Reshaping a nanobody against a Paraglaciecola acetyltransferase

A histidine on one helix of the target, an acetyltransferase from Paraglaciecola, offered this nanobody a ring to lean against and a partner for hydrogen bonds. The site around it included charged and hydrophobic residues of the same helix, a strand near the N-terminus, and the short helix and loop following that strand. No binding measurements enter this account, and every structure and effect in it was predicted.

Target sequence: MPECYKTQVNAFYQLELNDLYAILCLRQDVFINEQQSIYKDIDNFDQSSLHVCIYCEAELVAYARVREAKVRALAKIERVVCTTSHRGKGLGVTLIRECLELIKHKYSGVDVMLSAQTVASEFYQQFGFRCQGLPYDDGGIEHIDMHLVK

Starting nanobody: QVQLVESVGGLVQPGDSLRLSCAASGPTDRIQVTAWFRQVPGKEREFVSHIDRRDRTKYADSVEGRFTISRDSAKRTVYLQMNTLAPEDTAAYYCAATKYNYPGMTKESDYDSWGQGTLVTVSS

A model of the two together, with the target as the first chain:
């Protein structure tokens, strides 16, 4: 079952054009079309990000981006998404583990954070993330910041 | 568990050429970048060259123009063609690989799989 899933990690300028297009399509399909969250998804942070892609055969089925925040030694995991047809198969867990492994590899010693939809906060807690601060609205969906405790 | 095995190096004369190969096995579909490093005894490993899956290459200044990195995806093998060898090229040569592709990739810490190394001696 997991043998069809292959992870690829590229910086923006190492992506092929068709991979970038697939990333943007998946983000649009899930966040905007499915979740009806209207927000600025293409925010000019993709160029400075590492793109964590999970493929099944030729199809992009799960994605996240990882970047360093400039304000302090902090890595952010953003745009966590899985296509509807491949949910419930552990891809979310695999994706976050790949992001954390990448951060340990490239950004050793920095803090890790993400902005979670509040309904998904328990999912991130299994990796050691804890809620921080107050909930806020983002694109019509309630979010809360979470930081990796370690 | 990517495993990397370098070809046998050798003893050569100044001006000679030598070709090294690095054969990869295991989950090689995860390899994004393969590199060559070298180490003179008592010194740190230094970057020599790397190549990615789209055959984009980078070379250390000391070898550019003399060394050529290439790959054969069907054989899961990366090559280092070393021309115009000099005594300064004497070192243990190591193959390295990683599943990440980002700018630079010239540091030992950028790579997560390593071969055992192979000795190249250029007589002085």
């Amino acid at each position: 079952m997991p043998e069809c899933y292959k992870t690829q990690v590229n910086a923006f300028y190492q992506l092929e054009l068709n991979d970038l297009y697939a990333i943007l399509c998946l983000r649009q399909d899930v966040f905007i079309n499915e979740q009806q969250s209207i927000y600025k998804d293409i925010d000019n942070f993709d160029q400075s990000s590492l793109h964590v892609c999970i493929y099944c055969e030729a199809e992009l089925v799960a994605y996240a981006r990882v970047r360093e925040a400039k304000v302090r030694a902090l890595a952010k995991i953003e745009r966590v998404v899985c296509t509807t047809s491949h949910r419930g198969k552990g891809l979310g867990v695999t994706l976050i583990r790949e992001c954390l492994e990448l951060i340990k590899h490239k950004y050793s010693g920095v803090d890790v954070m993400l902005s979670a939809q509040t309904v998904a906060s328990e999912f991130y807690q299994q990796f050691g993330f804890r809620c921080q601060g107050l909930p806020y609205d983002d694109g019509g969906i309630e979010h809360i910041d979470m930081h990796l405790v370690k | 568990q990517v495993q990397l095995v370098e070809s046998v190096g050798g003893l050569v004369q100044p001006g000679d050429s030598l070709r090294l190969s690095c054969a990869a096995s295991g989950p090689t579909d995860r390899i994004q970048v393969t590199a060559w490093f070298r180490q003179v005894p008592g010194k740190e490993r230094e970057f020599v060259s790397h190549i990615d899956r789209r055959d984009r290459t980078k070379y250390a200044d000391s070898v550019e123009g003399r060394f050529t990195i290439s790959r054969d995806s069907a054989k899961r093998t990366v090559y280092l063609q070393m021309n115009t060898l000099a005594p300064e090229d004497t070192a243990a040569y190591y193959c390295a690989a990683t599943k990440y592709n980002y700018p630079g990739m010239t540091k030992e810490s950028d790579y997560d799989s390593w071969g055992q190394g192979t000795l190249v001696t250029v007589s002085s």

Residues are numbered sequentially along each chain, without an antibody numbering scheme. In the starting model, the binder's CDR3 spanned the target's strand at V9 and A11 and its helix from E98 to K106, including the histidine, H105. CDR1 lay near the target's K6 and E98, and CDR2 reached its Q14 and E16. Each candidate carried substitutions in the binder and was compared with the current lead, initially the starting nanobody.

Candidate 1. Y102S replaced a CDR3 tyrosine that rested against the target's H105 and K106 and hydrogen-bonded to H105. Adding Y102S to the binder was predicted to make binding much weaker, so the starting design remained the lead. The complex could not be modelled reliably. Serine retains a hydroxyl but has neither the ring nor the reach of tyrosine, which suggested that a hydroxyl alone was not enough here.

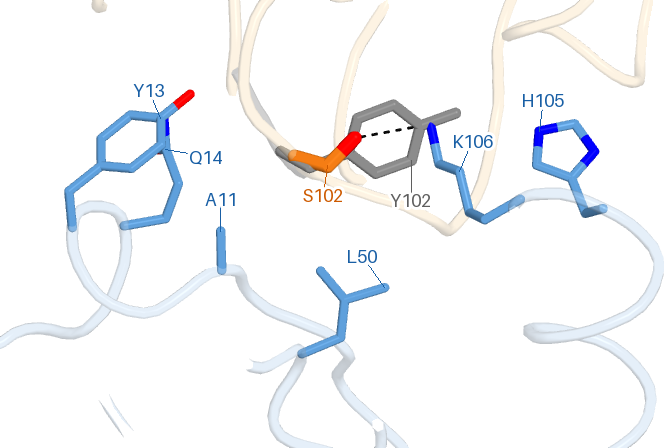
Y102S beside the target's H105 and K106, with the old side chain in gray, the new one in orange and target residues in blue. Here and below, any dashes link polar atoms that lie close in one sampled model; the discussion ignores those that don't recur across predictions.

Candidate 2. D29A+R53E changed a CDR1 aspartate that lay against the target's K6 and formed a salt bridge with it, along with a CDR2 arginine that only grazed the target's Q8. Under D29A+R53E, predicted affinity went up, and this candidate became the current lead. A29 merely brushed K6, and E53 was as loosely engaged with Q8 as the arginine had been. These contacts did not explain the gain, and this comparison could not assign it to either substitution. The salt bridge to K6 was, however, apparently dispensable.

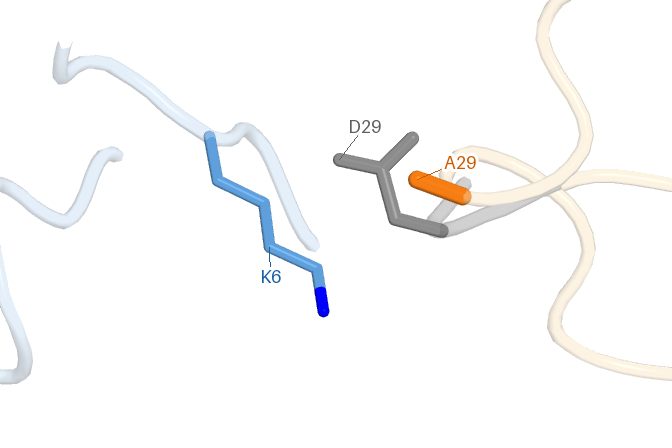
D29A next to the target's K6.

Candidate 3. K99Y exchanged a CDR3 lysine that formed salt bridges with E98 and E101 on the target's helix. In the presence of K99Y, modelled binding appeared greatly diminished, and the lead was kept. No dependable binding arrangement emerged. A flexible, positively charged lysine suits neighbouring glutamates, and a bulky neutral ring probably could not replace that attraction.

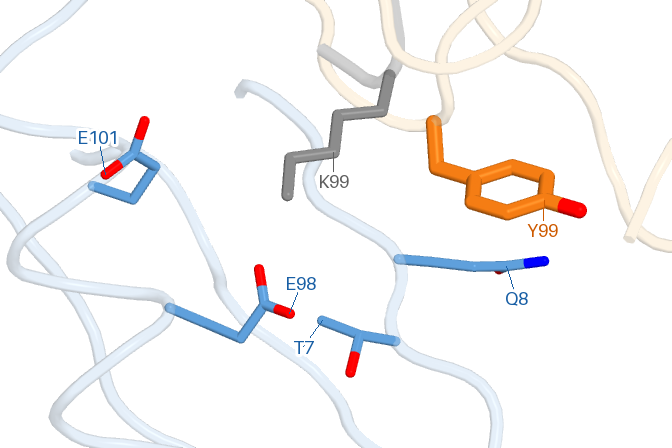
K99Y near the target's E98 and E101.

Candidate 4. Y100K altered the next CDR3 residue, a tyrosine nestled against the target's V9, L102 and H105, where strand and helix meet. In our computational screen, Y100K was predicted to weaken binding sharply, and it was discarded. The model could not place this binder with confidence. Lysine likely covered the largely nonpolar patch poorly, while bringing a charge that is costly to bury.

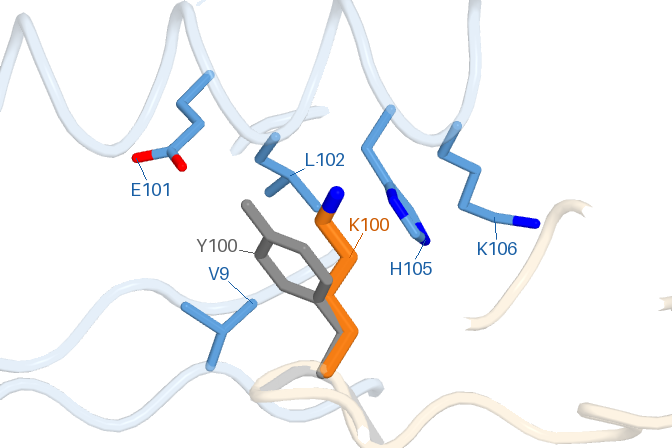
Y100K laid onto the earlier design's pose, with the target's V9, L102 and H105.

Candidate 5. Y102V returned to the tyrosine that hydrogen-bonded to the target's H105 and, in the current lead, lay against its L50, H105 and K106. Engineered into the lead, Y102V was predicted to loosen binding greatly and was not retained. Its position on the target was uncertain. Valine is hydrophobic but short and branched, so it probably could not span the surface the ring had covered, and its side chain cannot form hydrogen bonds.

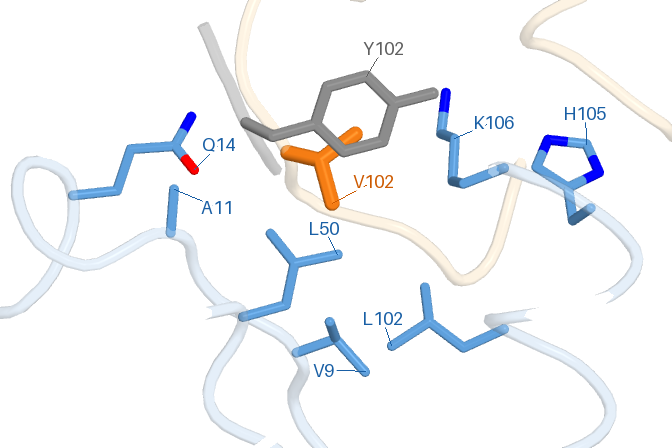
Y102V among the target's L50, H105 and K106.

Candidate 6. E53R restored the original CDR2 arginine in place of the glutamate that skimmed the target's Q8, leaving A29 as it was. Adding E53R was expected to make binding weaker, so E53 stayed. R53 had no persistent contact with the target, although the binder's A29 now settled against the target's K6. This reversal isolated position 53 and showed a predicted preference for glutamate over arginine. Such faint contacts left the reason unclear, though a negative charge may sit more comfortably beside the binder's own R54 and R56.

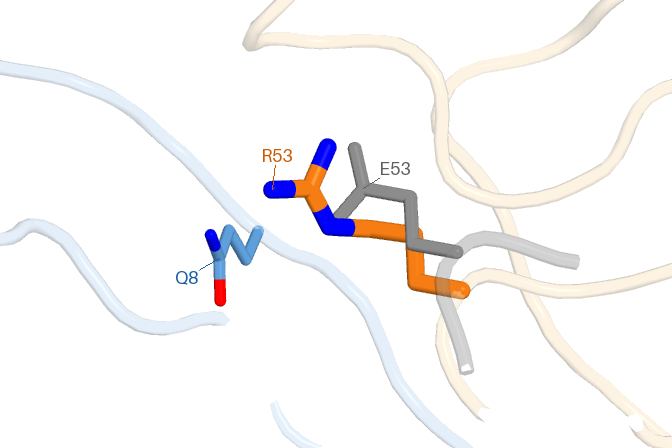
E53R near the target's Q8.

Candidate 7. Y100L put an aliphatic side chain in place of the tyrosine covering the target's V9, L102 and H105. Under Y100L, computed affinity went down steeply, and the lead was unchanged. No trustworthy model of the complex resulted. Since uncharged leucine fared badly just as lysine had, hydrophobicity alone seemed insufficient, and the flat shape or length of tyrosine probably mattered.

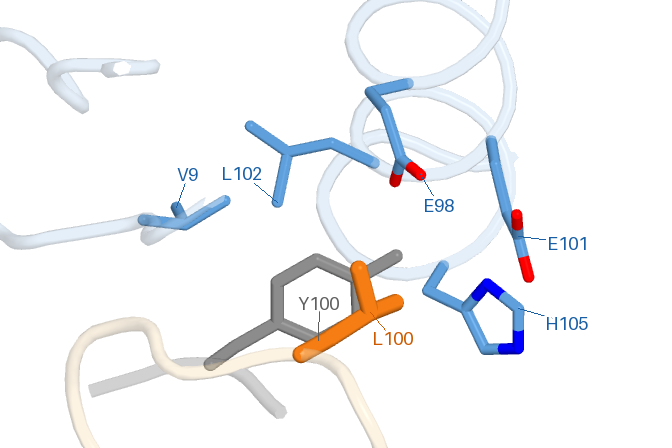
Y100L facing the target's V9, L102 and H105.

Candidate 8. K99R+Y102S changed both the lysine paired with the target's E98 and E101 and the tyrosine lying on its L50, H105 and K106. In the presence of K99R+Y102S, predicted binding appeared much diminished, and neither substitution was carried forward. R99 kept a salt bridge only to E101, and S102 just brushed the target's A11 and Q14.

The surrounding contacts shifted too. The binder's Y100 and D112 met the target's K106 and H105, respectively, and its N101 gained a hydrogen bond to Q14. Meanwhile, the binder's Q32 lost its hydrogen bonds to the target's V9 backbone and N10, and R56 no longer lay against Q14. Y102S had been damaging alone and could plausibly account for the result, so the effect of K99R remained unknown.

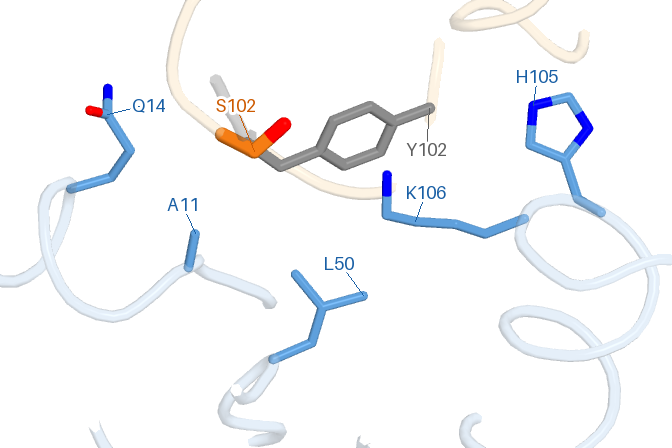
Y102S with the target's A11, Q14, L50, H105 and K106.

Candidate 9. Y102G removed the entire side chain that contacted the target's L50, H105 and K106. Our screen predicted that Y102G would weaken binding severely, and the lead stood. G102 made only glancing contact with the target's A11 and Q14, and the binder's R56 stopped resting on Q14. The likeliest cause was the lost contact with the helix, perhaps compounded by the flexibility glycine gives a loop.

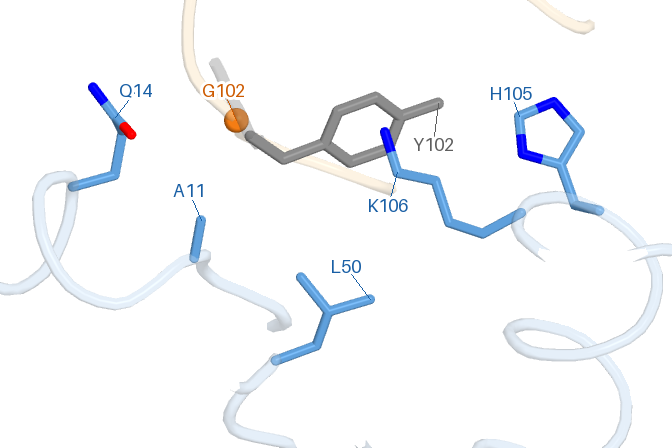
Y102G amid the target's A11, Q14, L50, H105 and K106.

Candidate 10. Y100W placed a larger aromatic residue where tyrosine met the target's V9, L102 and H105. Engineered into the current lead, Y100W loosened predicted binding by a wide margin and was dropped. The binder could not be positioned reliably. Taken with lysine and leucine, this suggested a need for the particular dimensions of tyrosine, since another aromatic ring system did not suffice.

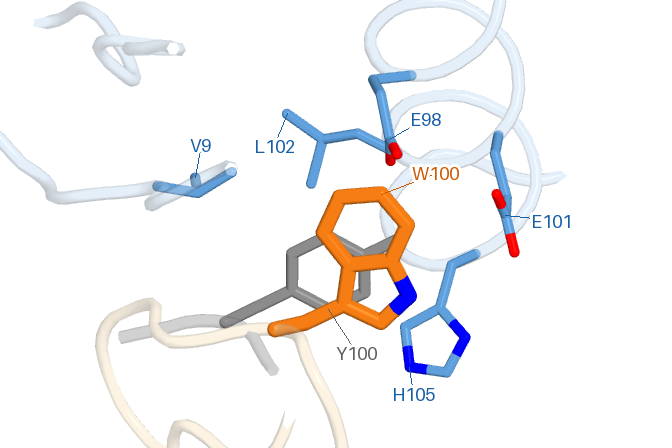
Y100W beside the target's V9, L102 and H105.

Candidate 11. A29P changed the CDR1 alanine that had only marginal contact with the target's K6. Adding A29P was predicted to make binding tighter, and the lead now carried P29 and E53. P29 itself made no lasting contact with the target, but the binder's R30 came to rest on the target's T7, and E53 formed a hydrogen bond to Q8. Proline restricts the backbone, so it may have held CDR1 in a shape that presented nearby residues better. A substitution can thus help without touching the target.

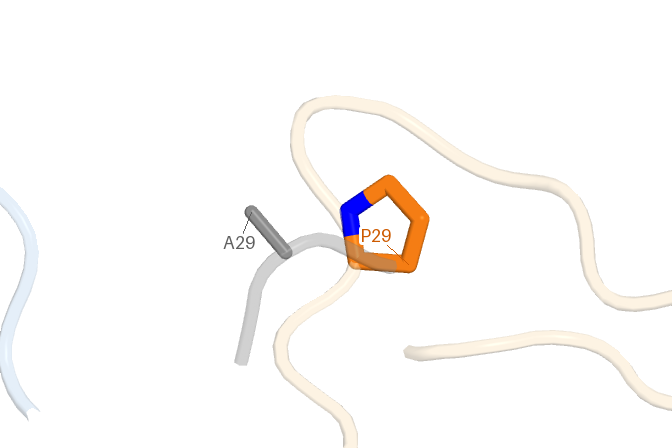
A29P, with the old binder laid onto the new pose and no target residue close enough to be drawn.

Candidate 12. Y102E+S109Q replaced the tyrosine engaging the target's H105 and K106, together with a CDR3 serine at the fringe of H105. Under Y102E+S109Q, modelled affinity fell a long way, and both were set aside. E102 lay against K106 and formed a salt bridge with it, while Q109 found no stable partner. Hydrogen bonds from the binder's E53 to Q8 and from its D110 backbone to H105 disappeared, as did the packing of R56 on Q14. The substitutions could not be judged separately, but the new salt bridge evidently did not offset the losses.

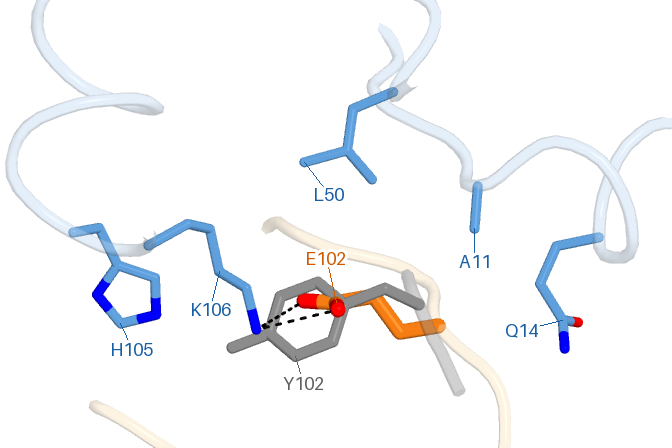
Y102E near the target's H105 and K106.

Candidate 13. Y102R+P103S changed that same tyrosine on the target's H105 and K106, and the adjacent CDR3 proline, which lay against the target's Q14. In the presence of Y102R+P103S, computed binding appeared strongly diminished, leaving the lead in place. No reliable complex was obtained. Arginine may have been repelled by K106, in addition to lacking the tyrosine ring, but the contribution of P103S could not be separated out.

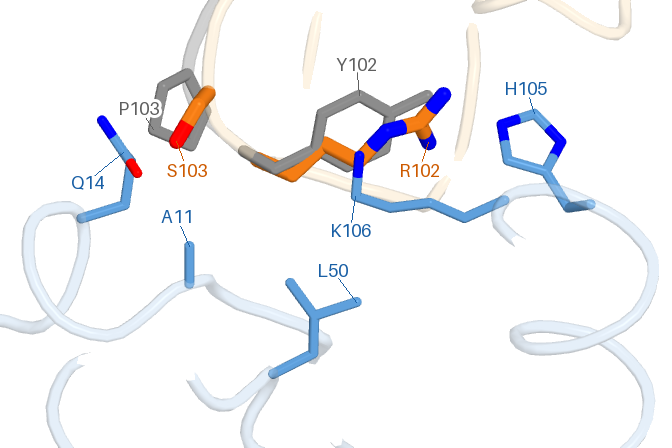
Y102R+P103S laid onto the earlier design's pose, with the target's Q14, H105 and K106.

Candidate 14. Y102K introduced a positive charge, this time as a lone substitution, where tyrosine met the target's H105 and K106. In our screen, Y102K was predicted to weaken binding greatly and was not adopted. The binding geometry was again unresolved. Repulsion from K106 may have contributed, but neutral replacements had also fared badly, so the simplest shared explanation was loss of the ring and its precisely placed hydroxyl.

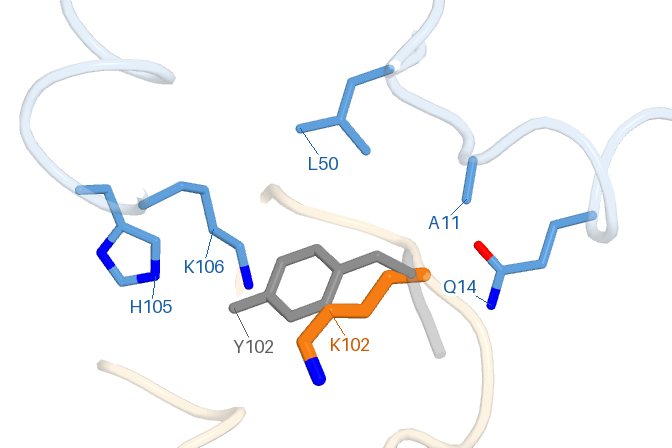
Y102K alongside the target's H105 and K106.

Candidate 15. R30Q+Q32L altered two CDR1 residues. R30 lay against the target's T7, hydrogen-bonded to its backbone and formed a salt bridge with E98, while Q32 rested on the target's Q8 and hydrogen-bonded to the V9 backbone and to N10. Engineered into the lead, R30Q+Q32L was predicted to loosen binding, and the pair was left behind. Q30 kept the T7 contacts and also met K6, but lost the salt bridge. L32 retained only the packing on Q8. The binder's E53 also lost its hydrogen bond to Q8, and P103 its contact with Q14. Lost polar interactions probably explained the decline, though neither substitution could be singled out.

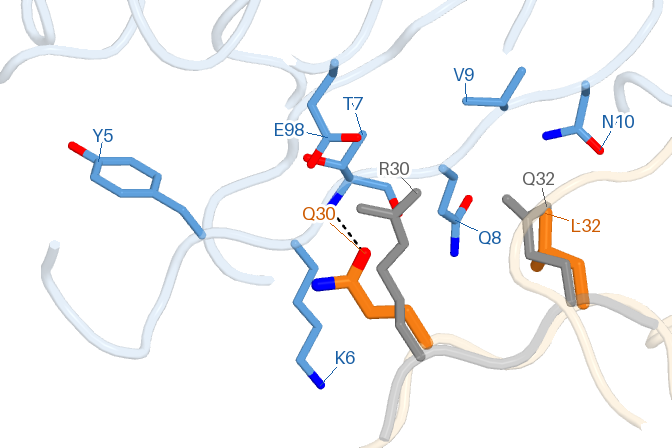
R30Q+Q32L near the target's T7, Q8, V9, N10 and E98.

Candidate 16. R30D reversed the charge of the arginine linking the target's T7 and E98. Adding R30D was expected to make binding weaker, and R30 was kept. D30 scarcely reached the target's K6 and T7, and the binder's E53 again lost its hydrogen bond to Q8. Neither aspartate nor glutamine had preserved the pairing with E98, which suggested that a long, positive side chain suited this position.

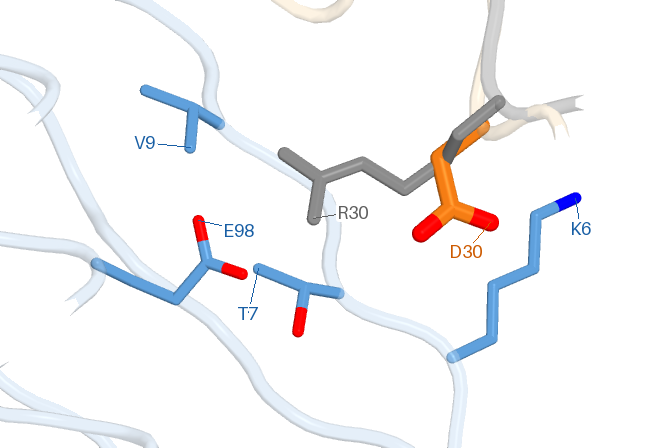
R30D with the target's K6, T7 and E98.

Candidate 17. P103E replaced the CDR3 proline that rested on the target's Q14. Under P103E, predicted affinity went up, and this candidate became the lead. E103 formed a hydrogen bond to Q14 through its backbone. Proline lacks a backbone NH and constrains the chain, so replacing it may have supplied a donor or let the loop adjust. Whether the glutamate's charge also helped was not established.

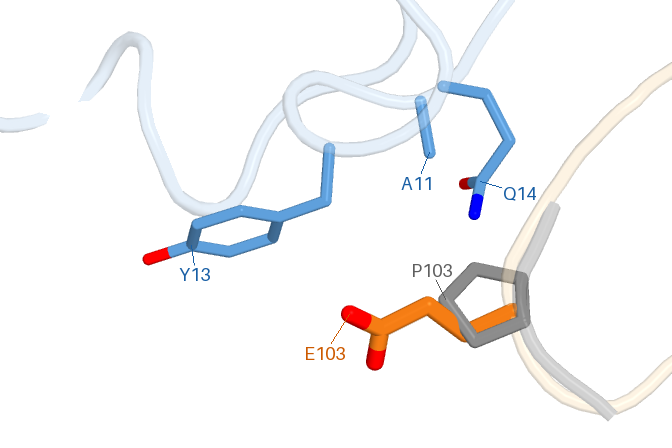
P103E beside the target's A11, Y13 and Q14.

The best design overall was this last lead, carrying D29P+R53E+P103E relative to the start. It was predicted to bind far better than the starting nanobody, and its interface was modelled with confidence.

Final nanobody: QVQLVESVGGLVQPGDSLRLSCAASGPTPRIQVTAWFRQVPGKEREFVSHIDERDRTKYADSVEGRFTISRDSAKRTVYLQMNTLAPEDTAAYYCAATKYNYEGMTKESDYDSWGQGTLVTVSS

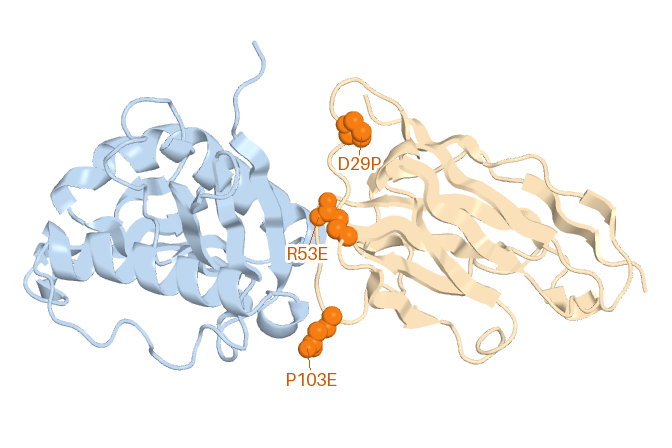
The whole final complex, with the target in pale blue, the binder in pale orange and side chains that differ from the start as orange spheres.

For this target, the predictions favored a CDR3 with tyrosine at 100, covering the target's V9, L102 and H105, and tyrosine at 102, lying on its L50, H105 and K106 and hydrogen-bonding to H105. Every candidate that replaced either fared far worse. Lysine at 99 was preferred to tyrosine and paired with the target's E101 in the final model. Backbone hydrogen bonds ran from the binder's N101 to the target's V9 and A11, and from its D110 to H105.

Around that core, the models favored a long, positive R30 facing the target's E98, and retained a polar Q32 along the strand. The binder's R54 and R56, never varied, formed salt bridges with the target's E16. Gains came from proline at 29, glutamate at 53 near the target's Q8, and glutamate at 103, whose backbone engaged Q14. The predictions argued against replacing either tyrosine, removing the positive charge at 99, making position 30 acidic or returning arginine to 53.